Client: The target is a Staphylococcus PTS EIIA type-2 domain-containing protein, or possibly one domain of it: MKKIINDYATNKLTLAEVTEELVELLESNGVLKENNTFIKDVHSRSEQGDLEIYPAVYLPHLKQSYINTSQIIVITRSTDIAIQHKQHFELIIFVVVAMDVSEEAQTYIRNFIKSLADEAYIQKLITKGAM

My starting minibinder has 83 residues: PSEEDVKEFKEELEKLREKLKKFRENLDLGSYSEEVKEVMLALNASLLKRKYPGAEKEVEEFVKEQLEKLEKLVKKLKEEAKQ

Where does it sit?

Consultant: Two binder helices and their connecting loop cover a hydrophobic patch including the target's Ile53, Tyr54, Ile113 and Ala117. Nearby are the target's His61 and charged Arg45, Asp50, Arg110 and Glu119. However plausible, every structure and binding effect here is computed, not measured.

Client: Binder loop residue Ser31 hydrogen-bonds to the target's Arg45, and Arg50 in helix 2 forms a salt bridge with the target's Glu119. Should I expect Ser31 to Ala with Arg50 to Leu to leave binding intact, or change it?

Consultant: Change it, much for the worse, the prediction says. No reliable bound arrangement emerges. Both polar links become impossible, but this pair cannot show which matters.

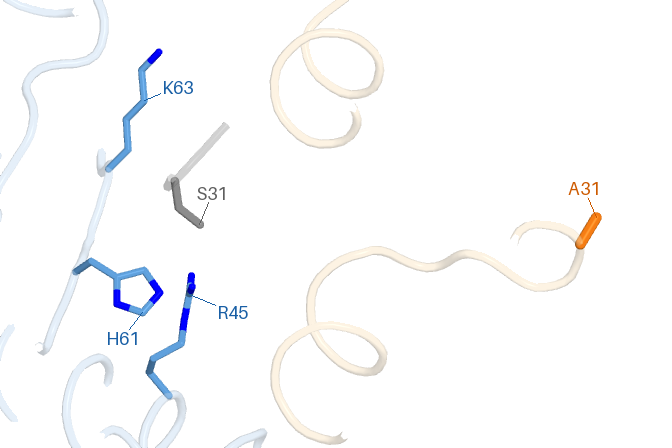
Ser31 to Ala, laid onto the earlier pose near Arg45, His61 and Lys63, with the old side chain gray, the new orange and target residues blue. Throughout, dashed lines are the polar contacts of just the one model drawn; the discussion ignores those that don't recur across predictions.

Client: In helix 2, Val36 rests against the target's Leu59 and His61, while Ala42 grazes its Ala117. After Val36 to Trp and Ala42 to Trp, does the binder bind more or less avidly?

Consultant: Far less avidly, as modelled. Trp36 meets the target's Arg45 and His61, and Trp42 its Lys114. The added bulk probably explains why the binder shifts, losing a salt bridge and hydrogen bonds from helix 1.

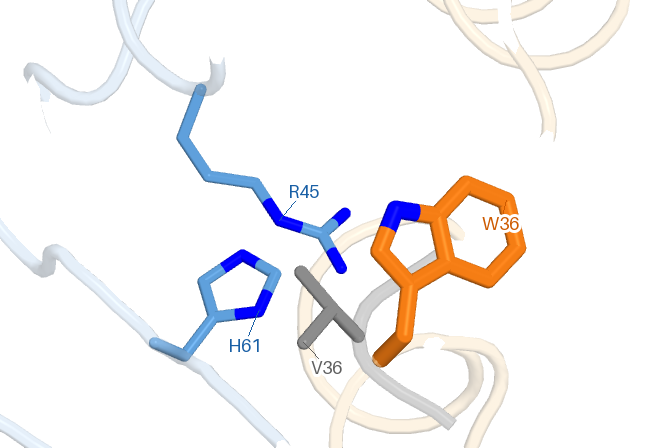
Val36 to Trp near the target's Arg45 and His61, with the old binder laid onto the new pose.

Client: Lys19 in helix 1 bridges to the target's Asp50 and hydrogen-bonds to its Glu52 backbone. Binder loop residue Tyr52 has no lasting target contact. Does Lys19 to Glu with Tyr52 to Leu sacrifice binding strength?

Consultant: Yes, predicted strength is sacrificed. Neither new residue holds the target. Placing a negative charge beside an acidic loop is the likelier cause.

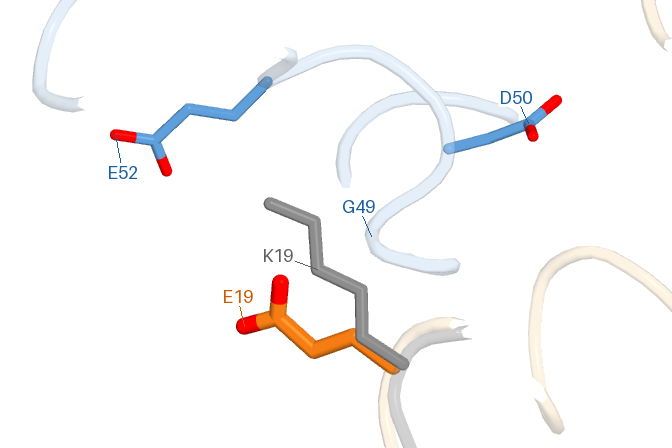
Lys19 to Glu near the target's Gly49, Asp50 and Glu52.

Client: Asn44 in helix 2 hydrogen-bonds to the target's Ile53 backbone. Should I expect Asn44 to Asp to change binding?

Consultant: Yes, for the worse, by prediction. That bond disappears, along with Lys19's salt bridge. Asp lacks the amide hydrogens of Asn, so presumably a donor is needed here.

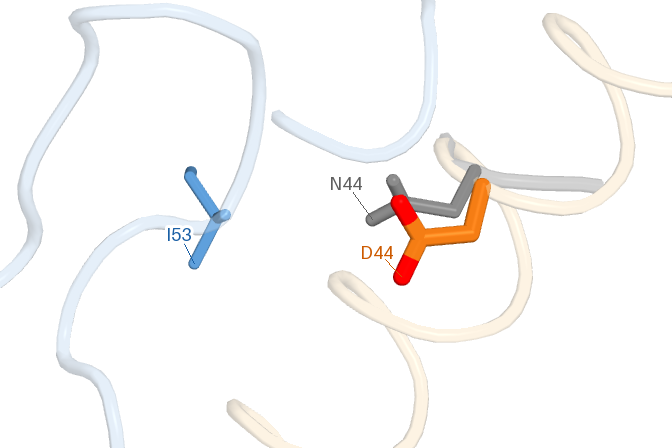
Asn44 to Asp near the target's Ile53.

Client: Ser46 in helix 2 lies against the target's Glu119. After Ser46 to Lys plus Ser31 to Ala, again removing the hydroxyl that bonds to the target's Arg45, is binding more or less avid?

Consultant: More avid, the model suggests, so this becomes the current lead. Ala31 nestles against the target's His61 and Leu62, and Lys46 hydrogen-bonds to its Ala117 backbone. Either could help. The first design's loss now points toward Arg50 to Leu.

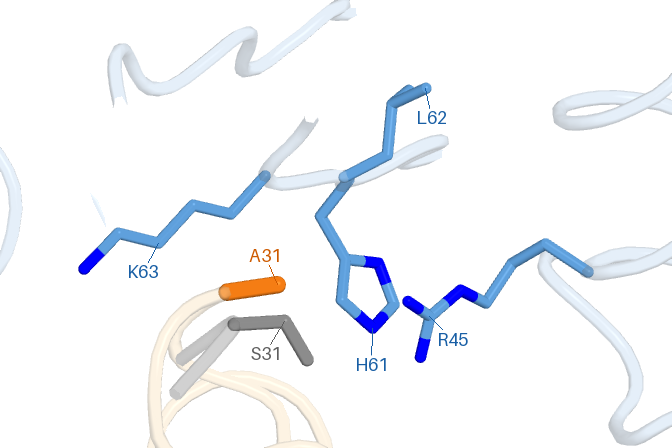
Ser31 to Ala near the target's Arg45, His61, Leu62 and Lys63.

Client: Building on that, Asn26 in helix 1 touches the target's Gln48 and bonds to its backbone. Does Asn26 to Arg sacrifice strength when paired with Arg50 to Val, at the bridge to the target's Glu119?

Consultant: Yes, computed strength drops. Arg26 approaches the target's likewise positive Arg45, Val50 loses touch, and Lys19's salt bridge goes too. Repulsion and the missing bridges may all contribute.

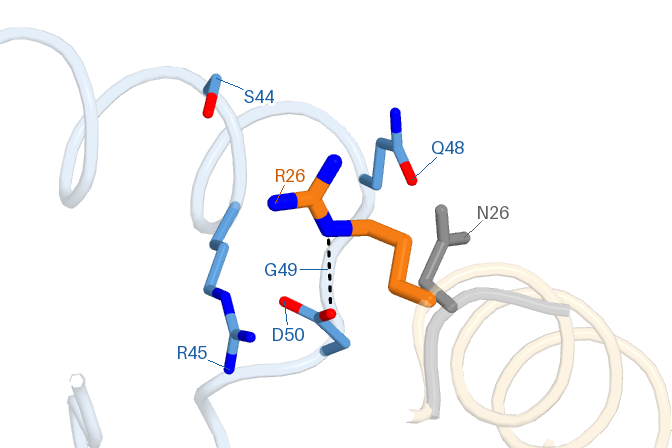
Asn26 to Arg near the target's Arg45, Gln48 and Asp50.

Client: Leu47 in helix 2 sits against the target's Tyr54 and Pro55, and Lys19 pairs with its Asp50. Should I expect Lys19 to Asp with Leu47 to Phe to leave binding intact?

Consultant: No, expect it to worsen greatly. The model finds no convincing placement. Another acid at position 19 is suspect, though the larger ring might also fit poorly.

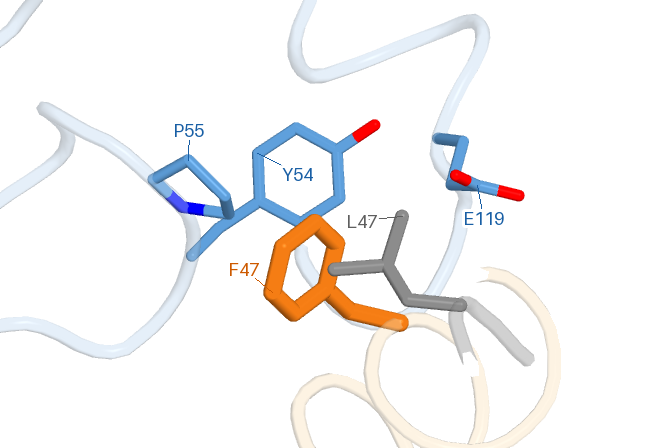
Leu47 to Phe, laid onto the earlier pose near the target's Tyr54, Pro55 and Glu119.

Client: Ala31 contacts the target's His61 and Leu62, and Val39 in helix 2 its Ile113, Lys114, Leu116 and Ala117. After Ala31 to Phe and Val39 to Pro, is binding more or less avid?

Consultant: Much less avid, in the prediction. Phe31 additionally reaches the target's Lys63 and Val97, but Pro39 loses its Lys114, and Lys46's hydrogen bond vanishes. Proline may distort the helix, though its effect is not isolated.

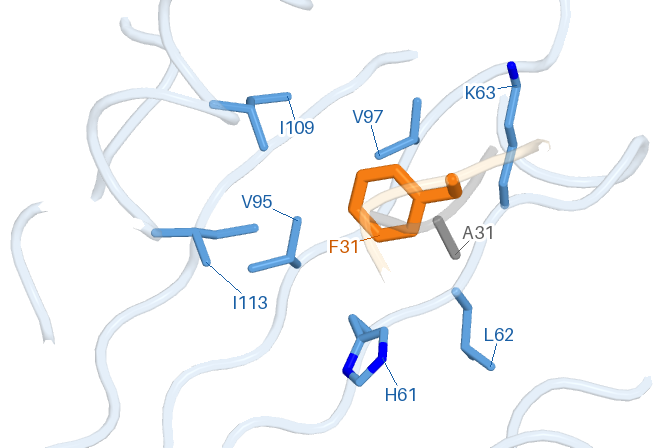
Ala31 to Phe near the target's His61, Leu62, Lys63 and Val97.

Client: Does Lys19 to Gly alone, at the link to the target's Asp50 and Glu52, sacrifice strength?

Consultant: Yes, modelled strength falls. Gly19 holds neither partner. With no acid introduced, this suggests that the lysine itself is valuable, although glycine can also loosen a helix.

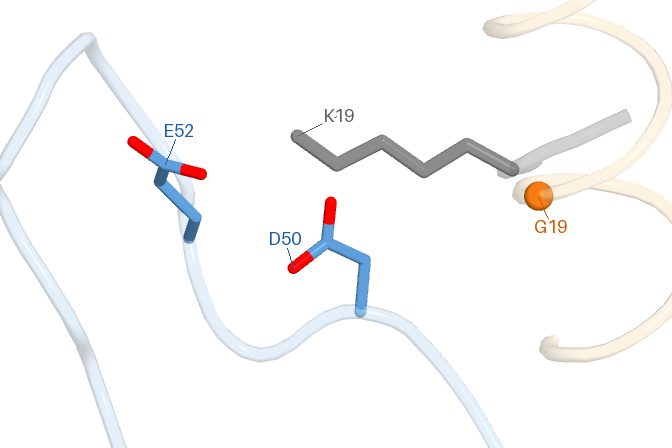
Lys19 to Gly near the target's Asp50 and Glu52.

Client: Should I expect reverting Ala31 to Ser, against the target's His61 and Leu62, to change binding?

Consultant: Yes, the predicted change is for the worse. Ser31 keeps both contacts and regains the bond to the target's Arg45. Alanine therefore helps in its own right, perhaps because that bond does not repay stripping water from a hydroxyl.

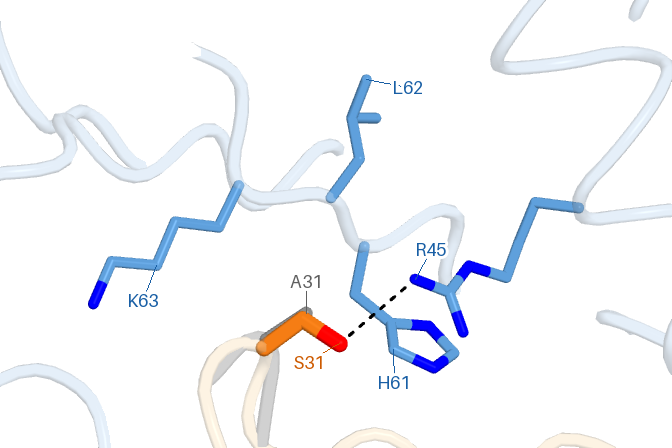
Ala31 to Ser near the target's Arg45, His61 and Leu62.

Client: Lys37 in helix 2 makes no consistent target contact. After Lys37 to Phe, is binding more or less avid?

Consultant: More avid, as computed, and this is now the current lead. Phe37 also stays off the target, while Asn26 gains a backbone hydrogen bond to the target's Arg45. The ring may steady the binder's fold, but its contacts do not explain the gain.

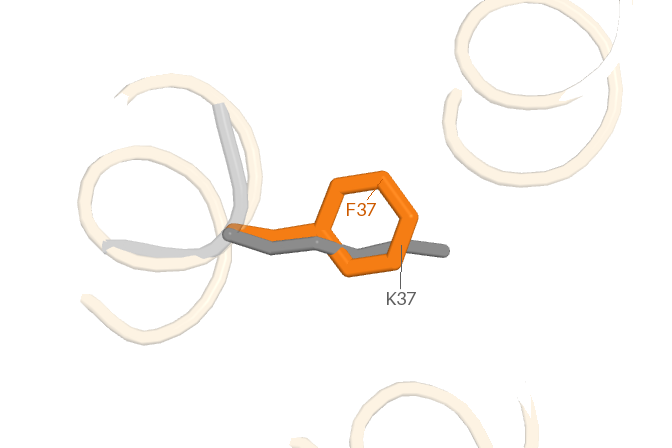
Lys37 to Phe, with no target residue close enough to draw.

Client: So Asn26 now bonds to the target's Arg45 and Gln48, with Ala31 against its His61 and Leu62. Does Asn26 to Arg with Ala31 to Phe sacrifice strength?

Consultant: Yes, predicted binding weakens. Phe31 adds the target's Lys63, and Arg26 bonds to its Gln48 but again nears its Arg45. Lys19's bridge breaks, as with the earlier Arg26, hinting that repulsion unsettles helix 1. Phe31 may share the blame.

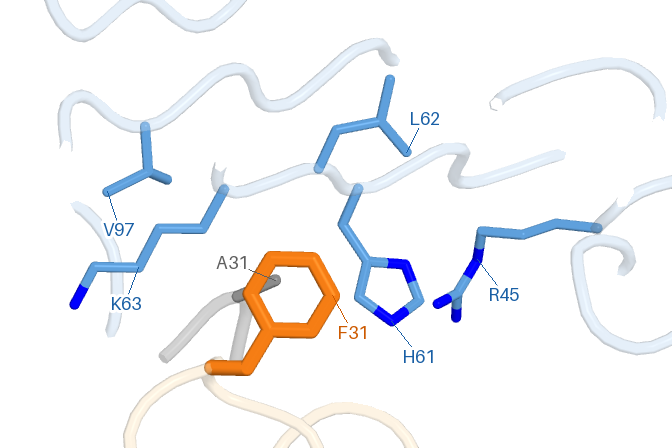
Ala31 to Phe near the target's His61, Leu62 and Lys63.

Client: Glu35 in helix 2 bridges to the target's Arg110 and touches its Ile113 and Lys114. Should I expect Glu35 to Arg, with Asn26 to Glu beside the target's Arg45 and Gln48, to change binding?

Consultant: No, expect it to stay roughly intact. Glu26 loses the hydrogen bonds but still touches the target's Gln48, and Arg35 lies against its Arg110 despite their like charges. The old links may be dispensable, or the mutations may offset each other. The current lead stands.

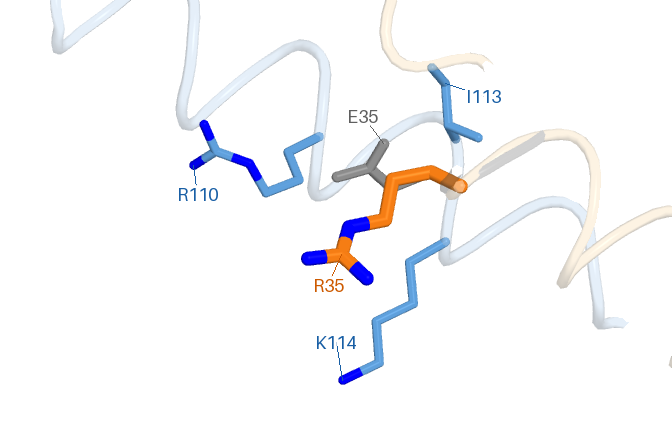
Glu35 to Arg near the target's Arg110, Ile113 and Lys114.

Client: After Val39 to Tyr alone, amid the target's Ile113, Lys114, Leu116 and Ala117, is binding more or less avid?

Consultant: Far less avid, the model indicates. Tyr39 loses the target's Leu116, and contacts rearrange as far away as helix 1. The ring is probably too large to seat where valine does.

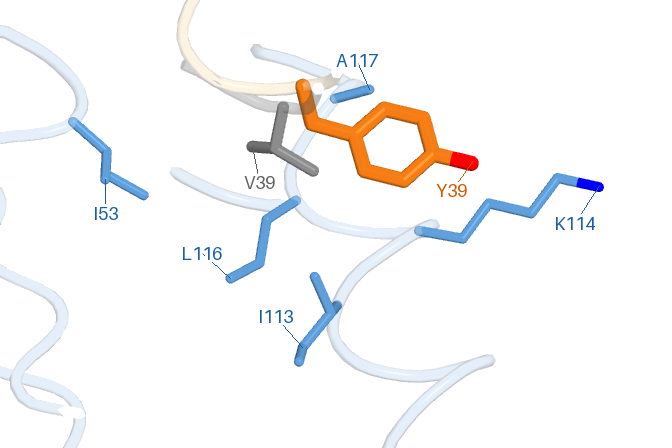
Val39 to Tyr near the target's Ile113, Lys114, Leu116 and Ala117.

Client: Loop residue Tyr32 covers the target's Val97, Ile109, Arg110 and Ile113, and bonds to its Gln106 backbone. Does Tyr32 to Leu, with Val39 to Met in that same spot beside the target's Leu116, sacrifice strength?

Consultant: Yes, computed binding is weaker. Leu32 covers less and lacks the hydrogen bond, while Met39 trades the target's Lys114 for its Ile53. Either could be responsible, though the result fits a preference for compact valine.

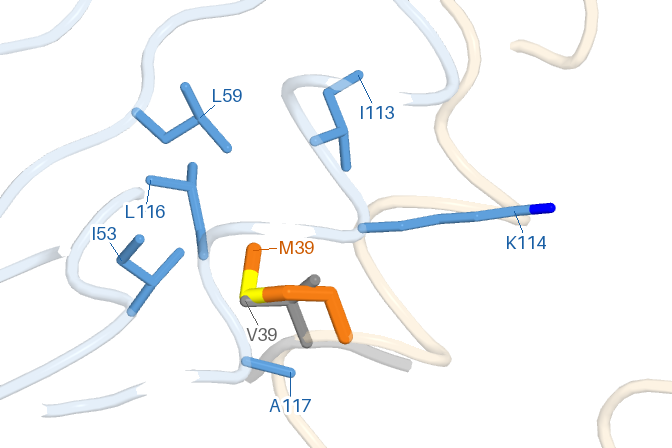
Val39 to Met near the target's Ile53, Ile113, Leu116 and Ala117.

Client: Leu43 in helix 2 contacts the target's Ile53, Tyr54 and Ala117. Should I expect Leu43 to Arg, with Tyr32 to Trp on the patch around the target's Ile109, to change binding?

Consultant: Yes, the prediction is much worse. Trp32 extends to the target's Val101, but Arg43 leaves its Ile53, and Lys46 loses its contacts. A charge on hydrophobic ground is the likelier problem.

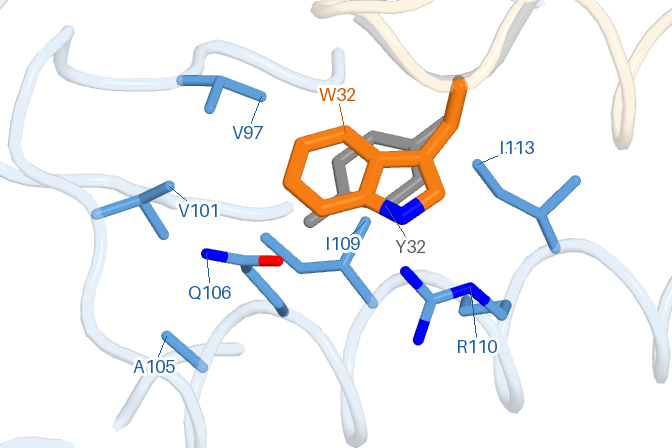
Tyr32 to Trp near the target's Val97, Val101, Ile109 and Ile113.

Client: After Tyr32 to Ala on that patch, with Asn26 to Tyr beside the target's Arg45 and Gln48, is binding more or less avid?

Consultant: Apparently neither; predicted binding is about unchanged. Ala32 only brushes the target's Arg110 and Ile113, while Tyr26 keeps the backbone bond to its Arg45 and touches its Gln48. Unless Tyr26 compensates, Tyr32 matters less than its many contacts suggest.

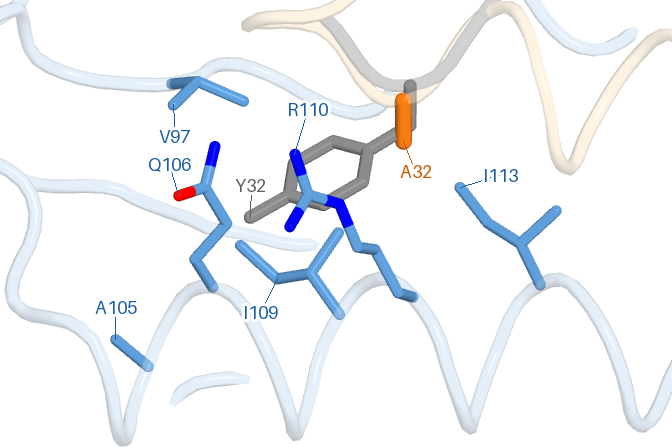
Tyr32 to Ala near the target's Val97, Ile109, Arg110 and Ile113.

Client: Phe23 in helix 1 rests against the target's Gly49 and His61. Does Phe23 to Tyr sacrifice strength?

Consultant: No, modelled strength is preserved, without a clear gain. Tyr23 hydrogen-bonds to the target's His61 while the binder's Ser33 stops doing so, plausibly an even exchange.

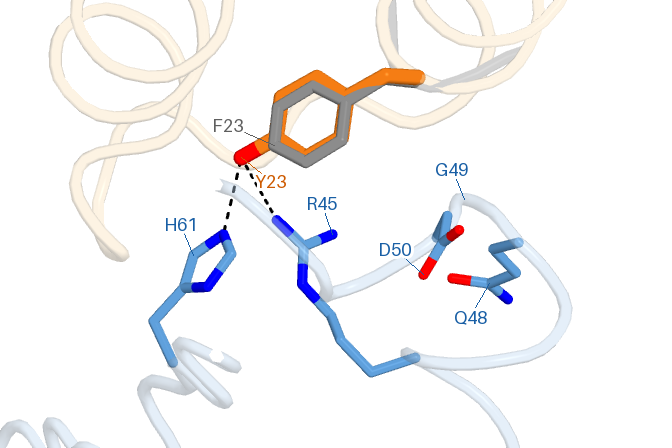
Phe23 to Tyr near the target's Gly49 and His61.

Client: Which design comes out best?

Consultant: The one carrying Ser31 to Ala, Lys37 to Phe and Ser46 to Lys, predicted to bind far better than the start, with a confidently modelled interface: PSEEDVKEFKEELEKLREKLKKFRENLDLGAYSEEVFEVMLALNAKLLKRKYPGAEKEVEEFVKEQLEKLEKLVKKLKEEAKQ

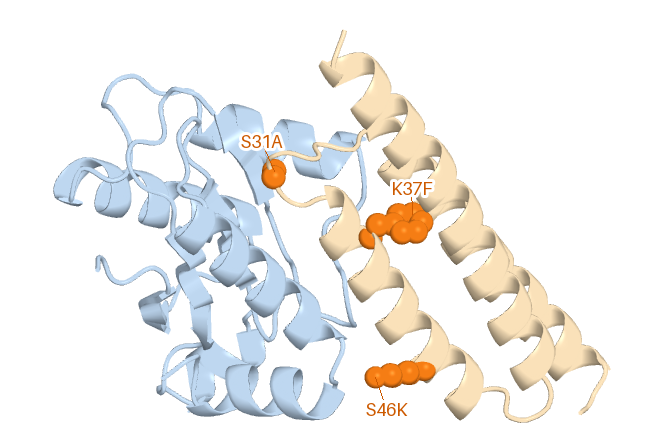
The final complex, with the target pale blue, the binder pale orange and the changed side chains as orange spheres.

Client: What does this target want from a binder?

Consultant: The predictions favor compact Val39 against the target's Ile113 and Leu116, a hydrogen-bond donor such as Asn44 for its Ile53 backbone, and positive Lys19 beside its Asp50. They prefer Ala to Ser at binder position 31, and Phe to Lys at 37, away from the interface.

Evidence from paired mutations also supports aliphatic Val36, Leu43 and Leu47, with Lys46 and Arg50 near the target's Glu119. Binder positions 23, 32 and 35 appear more forgiving. The predictions argue against acids at 19 or 44, arginine at 26 or 43, and bulky rings or proline in the contact face of helix 2.